The binder covers a surface of a GTP-binding protein from a Thorarchaeota archaeon, where strands bearing several nonpolar side chains are flanked by helices, loops and the N-terminal segment. All structures and outcomes here are computed rather than measured, so real binding may differ.

Target sequence: MGQLSRKDVGPLAVELFKTLIVGPPNAGKTSLVRRYQSDEFKDNYAATIAADLSVMQFEFPEGKVVLTIIDVGGQESFAALRNKFYSGAHHLILVYDATSRDSFDRITPLYKALTEKICIQRDQFLGGSLVANKVDLTDRIEVSPEDGRLLAGLLTLEFFETSAKTGQNVSELFHFAAAESHRLRHSG

Starting minibinder, 64 residues: QVNIKVKSEEELKRAVKKAIREKDASENELITLLALLIVIFGDDDEEENEEDLDRLIELLREKQ

The two are predicted to dock like this:
């Protein structure tokens, strides 16, 4: 029963969304989640439940938007649940390392593999973000922001340049995931 | 107050039952448990999960 994901919470004014964060090894996915938690602890609730699961809450005029962030390819402790994680995802955050051309080259095949799994289970709205991470390492950049923006356009993803070290665009990334998930659910 | 450190489906179910039993979880903790229950057990038709979901929703309404 996917009906639990459809449960009407009524007067609570709370909307729940599933967000997948994915990327090649060492792209910094976990660091982005951890940085958001350290930056937003007093205005928005964020918690890490397990190494590969986090929950983030956002205040919108219409009520709360809640993201469950799932780090696909994370810890073994949730391996048996991975097939459940793909079903019904509302947003996909694809992360590459701006200092690694190899990580960038893996994005397109990864995106296609993931959207095939998601589309097989649902013909629903799916938002997406492409993230160039570690942009603070300016003397080690191998992937230009122009290349990242071009790929994001080709894949119809919103593009972000982030650094978990400096905090650049970390809050903006997760707020976009919340806002886009909300927008897509409520658009025709 | 419920500290949510779960590493398995069974630990999540125990955390949910504890929150329902003790009724001292914060609004944010209840929302977190609700989100996890839906994500992890959303395709599950088990009556116990639906009952636990309903009880969490009821507790959350009491916080508003």
């Amino acid at each position: 029963m996917g009906q639990l994901s459809r449960k009407d919470v009524g007067p609570l004014a709370v909307e729940l969304f599933k967000t997948l964060i994915v990327g090649p090894p060492n792209a910094g996915k976990t660091s982005l989640v951890r940085r958001y938690q350290s930056d937003e602890f007093k205005d928005n609730y964020a918690a890490t439940i397990a190494a590969d699961l986090s929950v983030m809450q956002f205040e919108f005029p219409e009520g709360k938007v809640v993201l469950t962030i799932i780090d696909v390819g994370g810890q073994e402790s949730f391996a048996a649940l991975r097939n459940k994680f793909y079903s019904g995802a509302h947003h996909l955050i694809l992360v590459y390392d701006a200092t690694s051309r190899d990580s960038f080259d893996r994005i397109t095949p990864l995106y296609k593999a993931l959207t095939e799994k998601i589309c097989i289970q649902r013909d629903q709205f799916l938002g997406g973000s492409l993230v160039a991470n570690k942009v603070d390492l300016t003397d080690r950049i191998e992937v230009s922001p122009e290349d990242g923006r071009l790929l994001a356009g080709l894949l119809t993803l919103e593009f972000f340049e982030t650094s978990a070290k400096t905090g650049q665009n970390v809050s903006e990334l997760f707020h976009f995931a919340a806002a886009e998930s909300h927008r897509l659910r409520h658009s025709g | 107050q419920v500290n949510i450190k779960v590493k398995s489906e069974e630990e999540l179910k125990r955390a949910v039952k504890k929150a329902i039993r003790e009724k001292d979880a914060s609004e944010n903790e209840l929302i977190t448990l609700l989100a996890l229950l839906i994500v992890i057990f959303g395709d599950d038709d088990e009556e116990e999960n639906e009952e636990d979901l309903d009880r969490l929703i009821e507790l959350l309404r009491e916080k508003q």

Each round edits the parent sequence, the best-ranked binder so far.

## Round 1

How would you classify binding after D43Q and R61F: increased, decreased or unchanged?

Prediction: Greatly decreased, so the parent sequence stays. Binder Arg61 rests against target Leu12, while binder Asp43 grazes the target's N-terminus. The variant cannot be placed reliably, leaving the cause unclear.

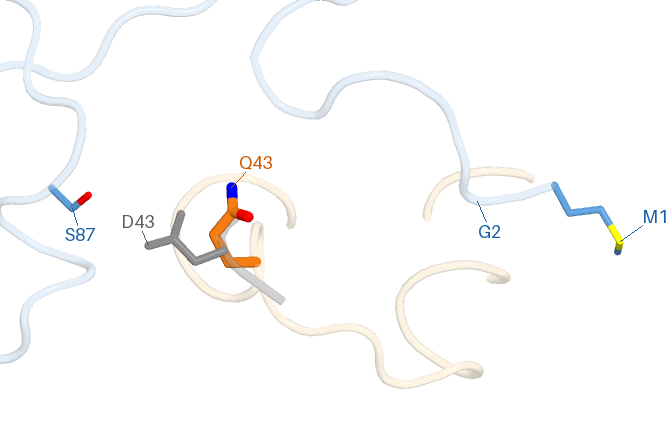
D43Q near target Met1, Gly2 and Ser87, with the old side chain gray, the new one orange and target residues blue. Throughout, dashed lines are the polar contacts of just the one model drawn; a bond that most other predictions lack is treated as absent in the text.

## Round 2

If you try E27Y and G42I, what do you anticipate?

Prediction: Essentially no change, and neither edit is kept. Binder Tyr27 trades a salt bridge to target Lys64 for packing. Binder Ile42 loses a backbone hydrogen bond to target Gly2 but meets target Ser5 and Lys84. Gains and losses may cancel.

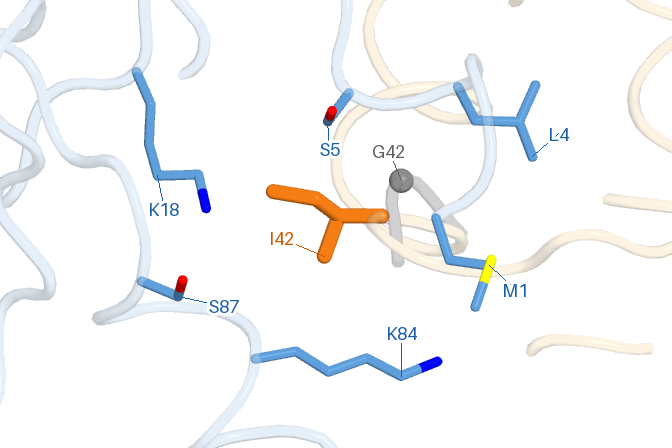
G42I with target Ser5 and Lys84.

## Round 3

Is the V2I, N28E variant worth synthesizing for tighter binding?

Prediction: Yes, it likely binds better. Binder Glu28 turns a hydrogen bond with target Lys64 into a salt bridge, keeps its contacts with target Gln57 and reaches target Tyr45. The backbone of binder Ile2 also hydrogen-bonds to that tyrosine. Charge pairing plausibly helps, though either edit could be responsible. Both enter the parent sequence.

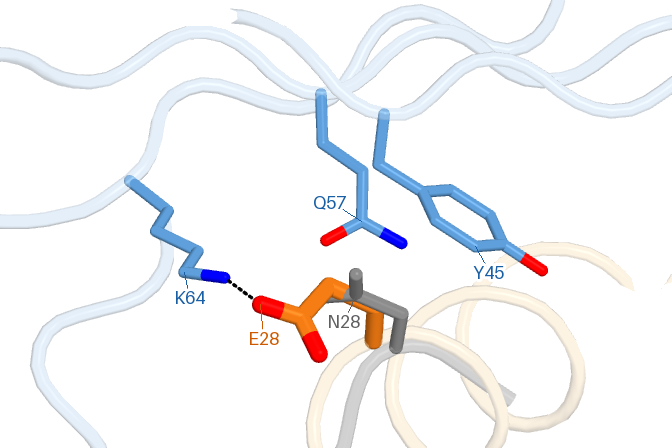
N28E with target Tyr45, Gln57 and Lys64.

## Round 4

Is binding gained or reduced with D44W and Q64Y?

Prediction: Sharply reduced, and both are dropped. Binder Gln64 lies against target Leu12 and hydrogen-bonds to its backbone, while binder Asp44 skims target Gln3 and Leu4. Large rings may fit these loop positions poorly, but no dependable complex emerges to show how.

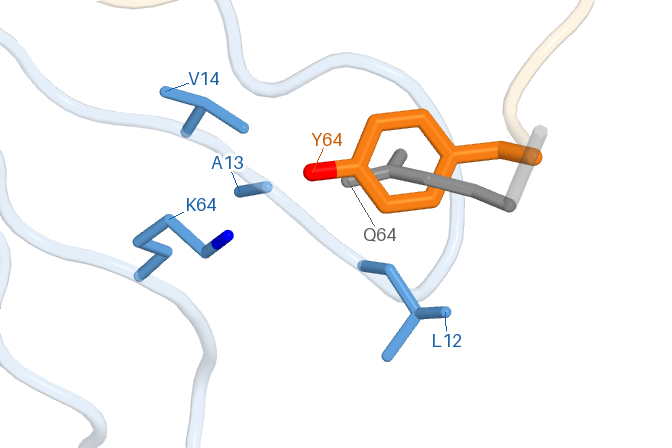
Q64Y with target Leu12, Ala13 and Val14.

## Round 5

Do A35V and N49A leave binding increased, decreased or unchanged?

Prediction: Greatly decreased, and neither is kept. Binder Ala35 sits just within reach of target Leu16, Val66 and Thr68, and binder Asn49 brushes target Leu4. A branched valine may crowd the target's strands, although the variant's placement is uncertain.

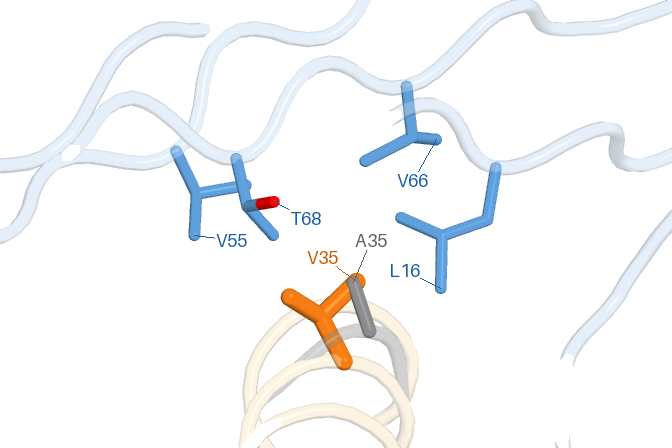
A35V with target Leu16, Val55, Val66 and Thr68.

## Round 6

What outcome would you anticipate from K5Q and G42Y?

Prediction: A steep decline, so the parent sequence stands. Binder Gln5 loses light contact with target Thr48 and Ile49. Binder position 42 goes from grazing target Leu4 to lying against target Ser87, and binder Ile31 loses target Val14. The bulky tyrosine may nudge the binder's second helix.

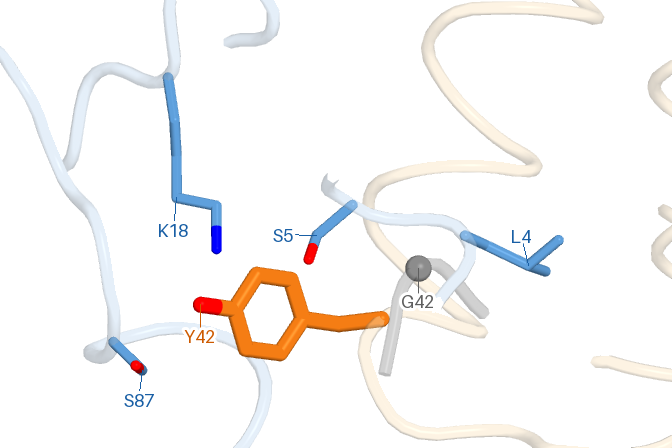
G42Y with target Leu4, Ser5, Lys18 and Ser87.

## Round 7

If the goal is tighter binding, is E9Q with L36V worth making?

Prediction: Probably not; binding looks unchanged, and neither is kept. The shorter binder Val36 retains target Ile49 and Leu53 but loses Val55. Binder Gln9 keeps target Phe78 and adds Leu81. This and new packing elsewhere may offset the loss.

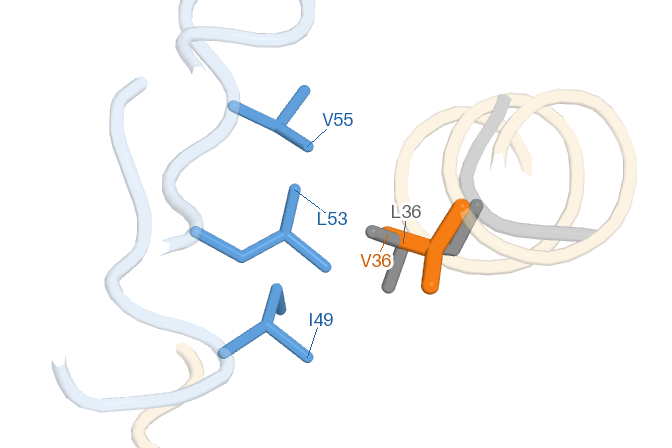
L36V with target Ile49, Leu53 and Val55.

## Round 8

With T32I and E46D, is binding gained or reduced?

Prediction: Much reduced, and both are discarded. Binder Thr32 touches target Val55 and hydrogen-bonds to target Gln57, whereas binder Glu46 has no lasting contact. Isoleucine lacks threonine's hydroxyl, a plausible cause, though the variant has no trustworthy docked structure.

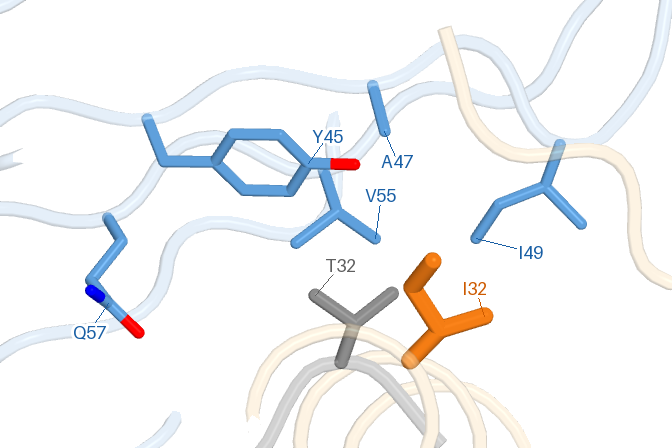
T32I with target Val55 and Gln57.

## Round 9

How would you classify binding with I31V and D54E: increased, decreased or unchanged?

Prediction: Decreased, so neither carries forward. The smaller binder Val31 no longer reaches target Val14. Binder Glu54 loses aspartate's salt bridge to target Lys7, and binder Glu28 loses its bridge to target Lys64. Preserving chemical character apparently does not preserve fit.

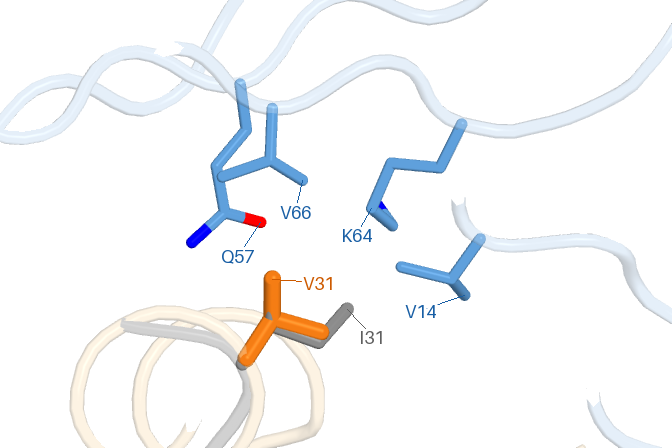
I31V with target Val14, Gln57, Lys64 and Val66.

## Round 10

If you try E50F and R61W, what happens to binding?

Prediction: A large decline, and both are dropped. Binder Glu50 and Arg61 rest on target Leu4 and Leu12, respectively; their replacements cannot be located confidently. As in round 1, an aromatic at binder position 61 accompanies a large loss, suggesting that flexible arginine fits better.

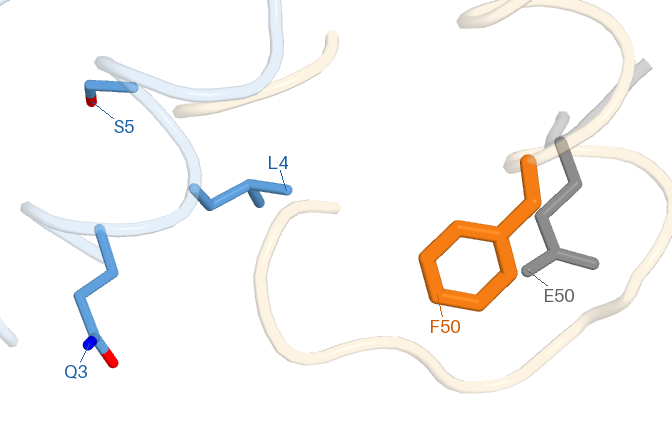
E50F with target Gln3, Leu4 and Ser5.

## Round 11

Is the D45I, E46L variant worth synthesizing for tighter binding?

Prediction: No, it probably binds worse, and the parent sequence stays. Binder Leu46 gains contact with target Gln3, but binder Ile45 only grazes target Leu4. Despite a new salt bridge elsewhere, binder Glu9 leaves target Phe78 and binder Glu28 nears target Glu59, where like charges may repel.

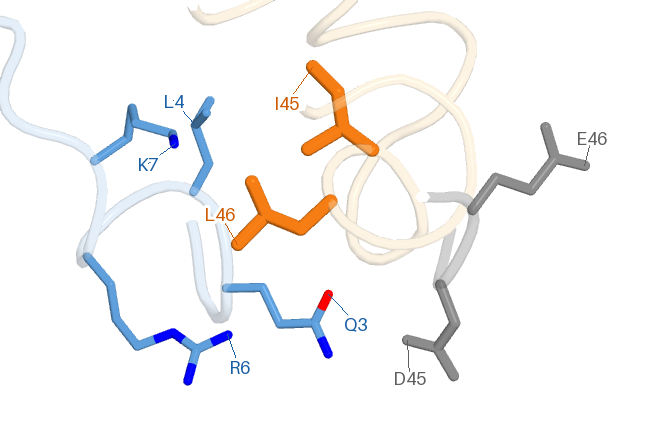
D45I and E46L near target Gln3 and Leu4, with the old binder overlaid on the new pose.

## Round 12

Is binding gained or reduced with Q1E and T32Q?

Prediction: Strongly reduced, and neither is kept. Binder Gln1 lies against target Phe41 and Tyr45, and binder Thr32 against target Val55. The variant finds no convincing placement. Together with round 8, this suggests that binder position 32 suits a small polar residue, though neither round isolates it.

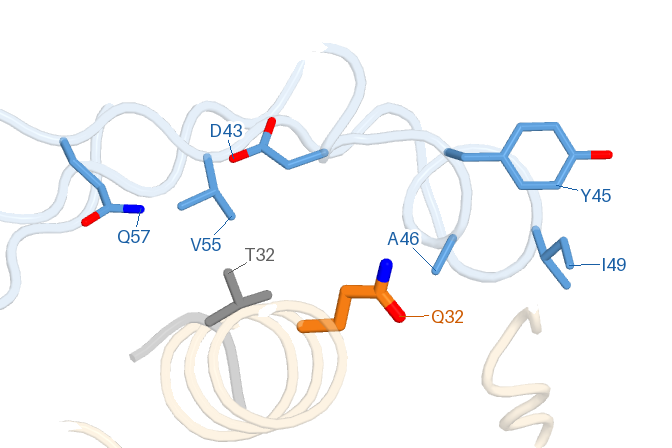
T32Q with target Tyr45, Val55 and Gln57.

## Round 13

Do V6A and D44E leave binding increased, decreased or unchanged?

Prediction: Greatly increased. Binder Ala6 gives up packing against target Ile49 but keeps their backbone hydrogen bond, and binder Lys5 now bonds to the same backbone. Binder Glu9 hydrogen-bonds to the backbone of target Leu81, while binder Leu12 takes over contact with target Phe78.

The smaller alanine may let the loop settle along the target's strand. Binder Glu44 only brushes target Gly2, but its contribution cannot be separated. Both edits join the parent sequence.

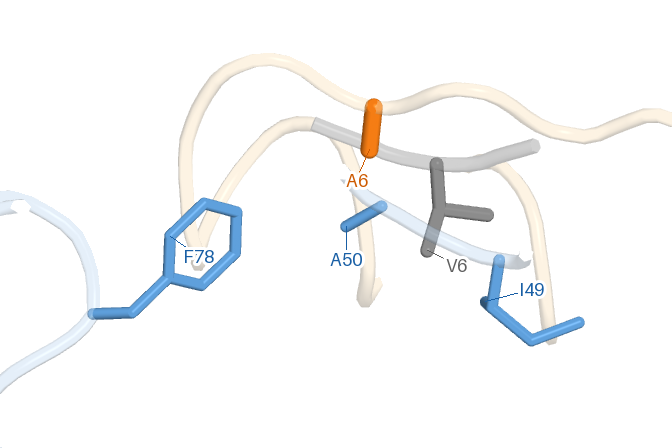
V6A with target Ile49, Ala50 and Phe78.

## Round 14

What would you anticipate from E9F and E44D?

Prediction: A steep decline, so both are dropped. Binder Phe9 still touches target Leu81, but its ring cannot form glutamate's hydrogen bond. Binder Lys5 and Ile40 also lose their backbone bonds. A new salt bridge from binder Asp44 to target Lys84 apparently cannot compensate.

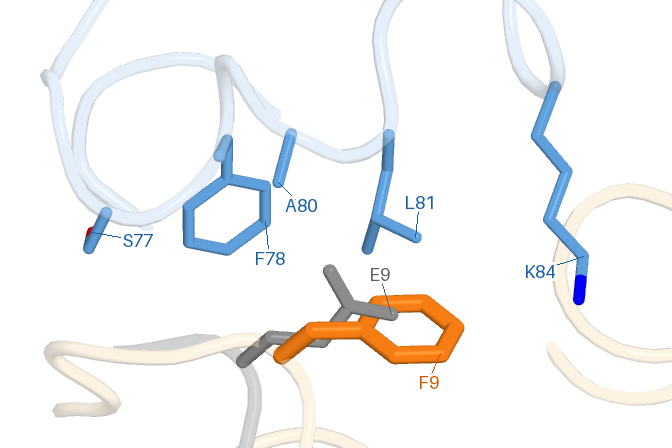
E9F with target Ala80, Leu81 and Lys84.

## Round 15

Would I2V with E27A be worth making for tighter binding?

Prediction: No, it probably binds worse, and neither is kept. Binder position 2 loses faint contacts with target Tyr45 and Ile49, as does position 27 with target Lys64. Hydrogen bonds from binder Lys5, Lys7 and Glu9 also disappear, so these peripheral residues may help position the binder.

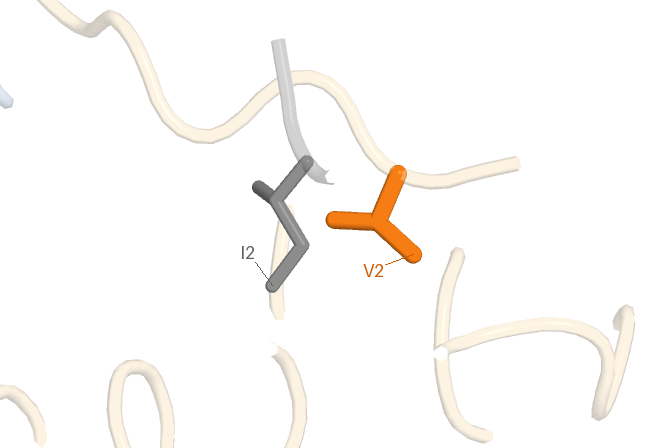
I2V, with the old binder overlaid on the new pose and no target residue close enough to draw.

## Round 16

With I40L and F41H, is binding gained or reduced?

Prediction: Greatly reduced, and the parent sequence stays. Binder Leu40 meets target Phe78 and Leu81 but loses the backbone hydrogen bond to target Lys84, and binder His41 loses a slight contact with target Leu4. The binder shifts, shedding hydrogen bonds from its Lys5, Lys7 and Glu9, perhaps because its second helix sits differently.

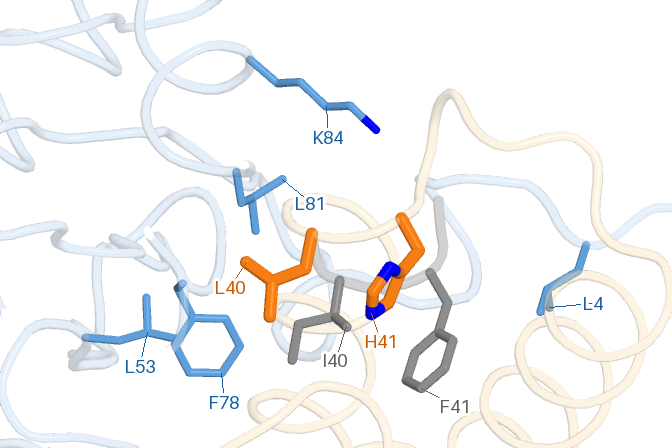
I40L and F41H with target Leu4, Phe78, Leu81 and Lys84.

## The design and its interface

The best design comes from round 13, carries V2I, V6A, N28E and D44E, and is predicted to bind far better than the start, with a confidently modelled interface.

Final sequence: QINIKAKSEEELKRAVKKAIREKDASEEELITLLALLIVIFGDEDEEENEEDLDRLIELLREKQ

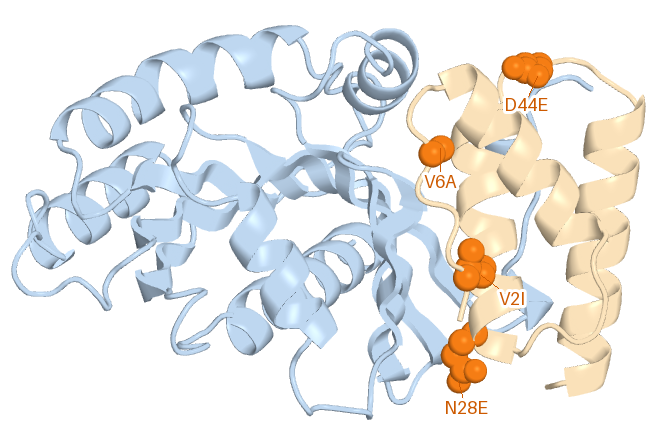
The final complex, with the target pale blue, the binder pale orange and side chains that differ from the start as orange spheres.

The predictions favor a nonpolar helical face, with binder Ile31, Leu36, Ile38 and Val39 against the target's strands and binder Leu53, Ile57 and Leu60 covering target Leu4 and Leu12. Around it, they favor binder Glu28 opposite target Lys64, a small polar Thr32 beside target Gln57, and Glu9 reaching the backbone of target Leu81. A small residue at binder position 6 appears to suit backbone pairing with target Ile49.

They disfavor aromatics at binder positions 9 and 61, extra bulk at 32 and 35, a shorter side chain at 31, and changes to the Ile40 and Phe41 pair. Because every round combines edits, each preference at a single position remains an inference.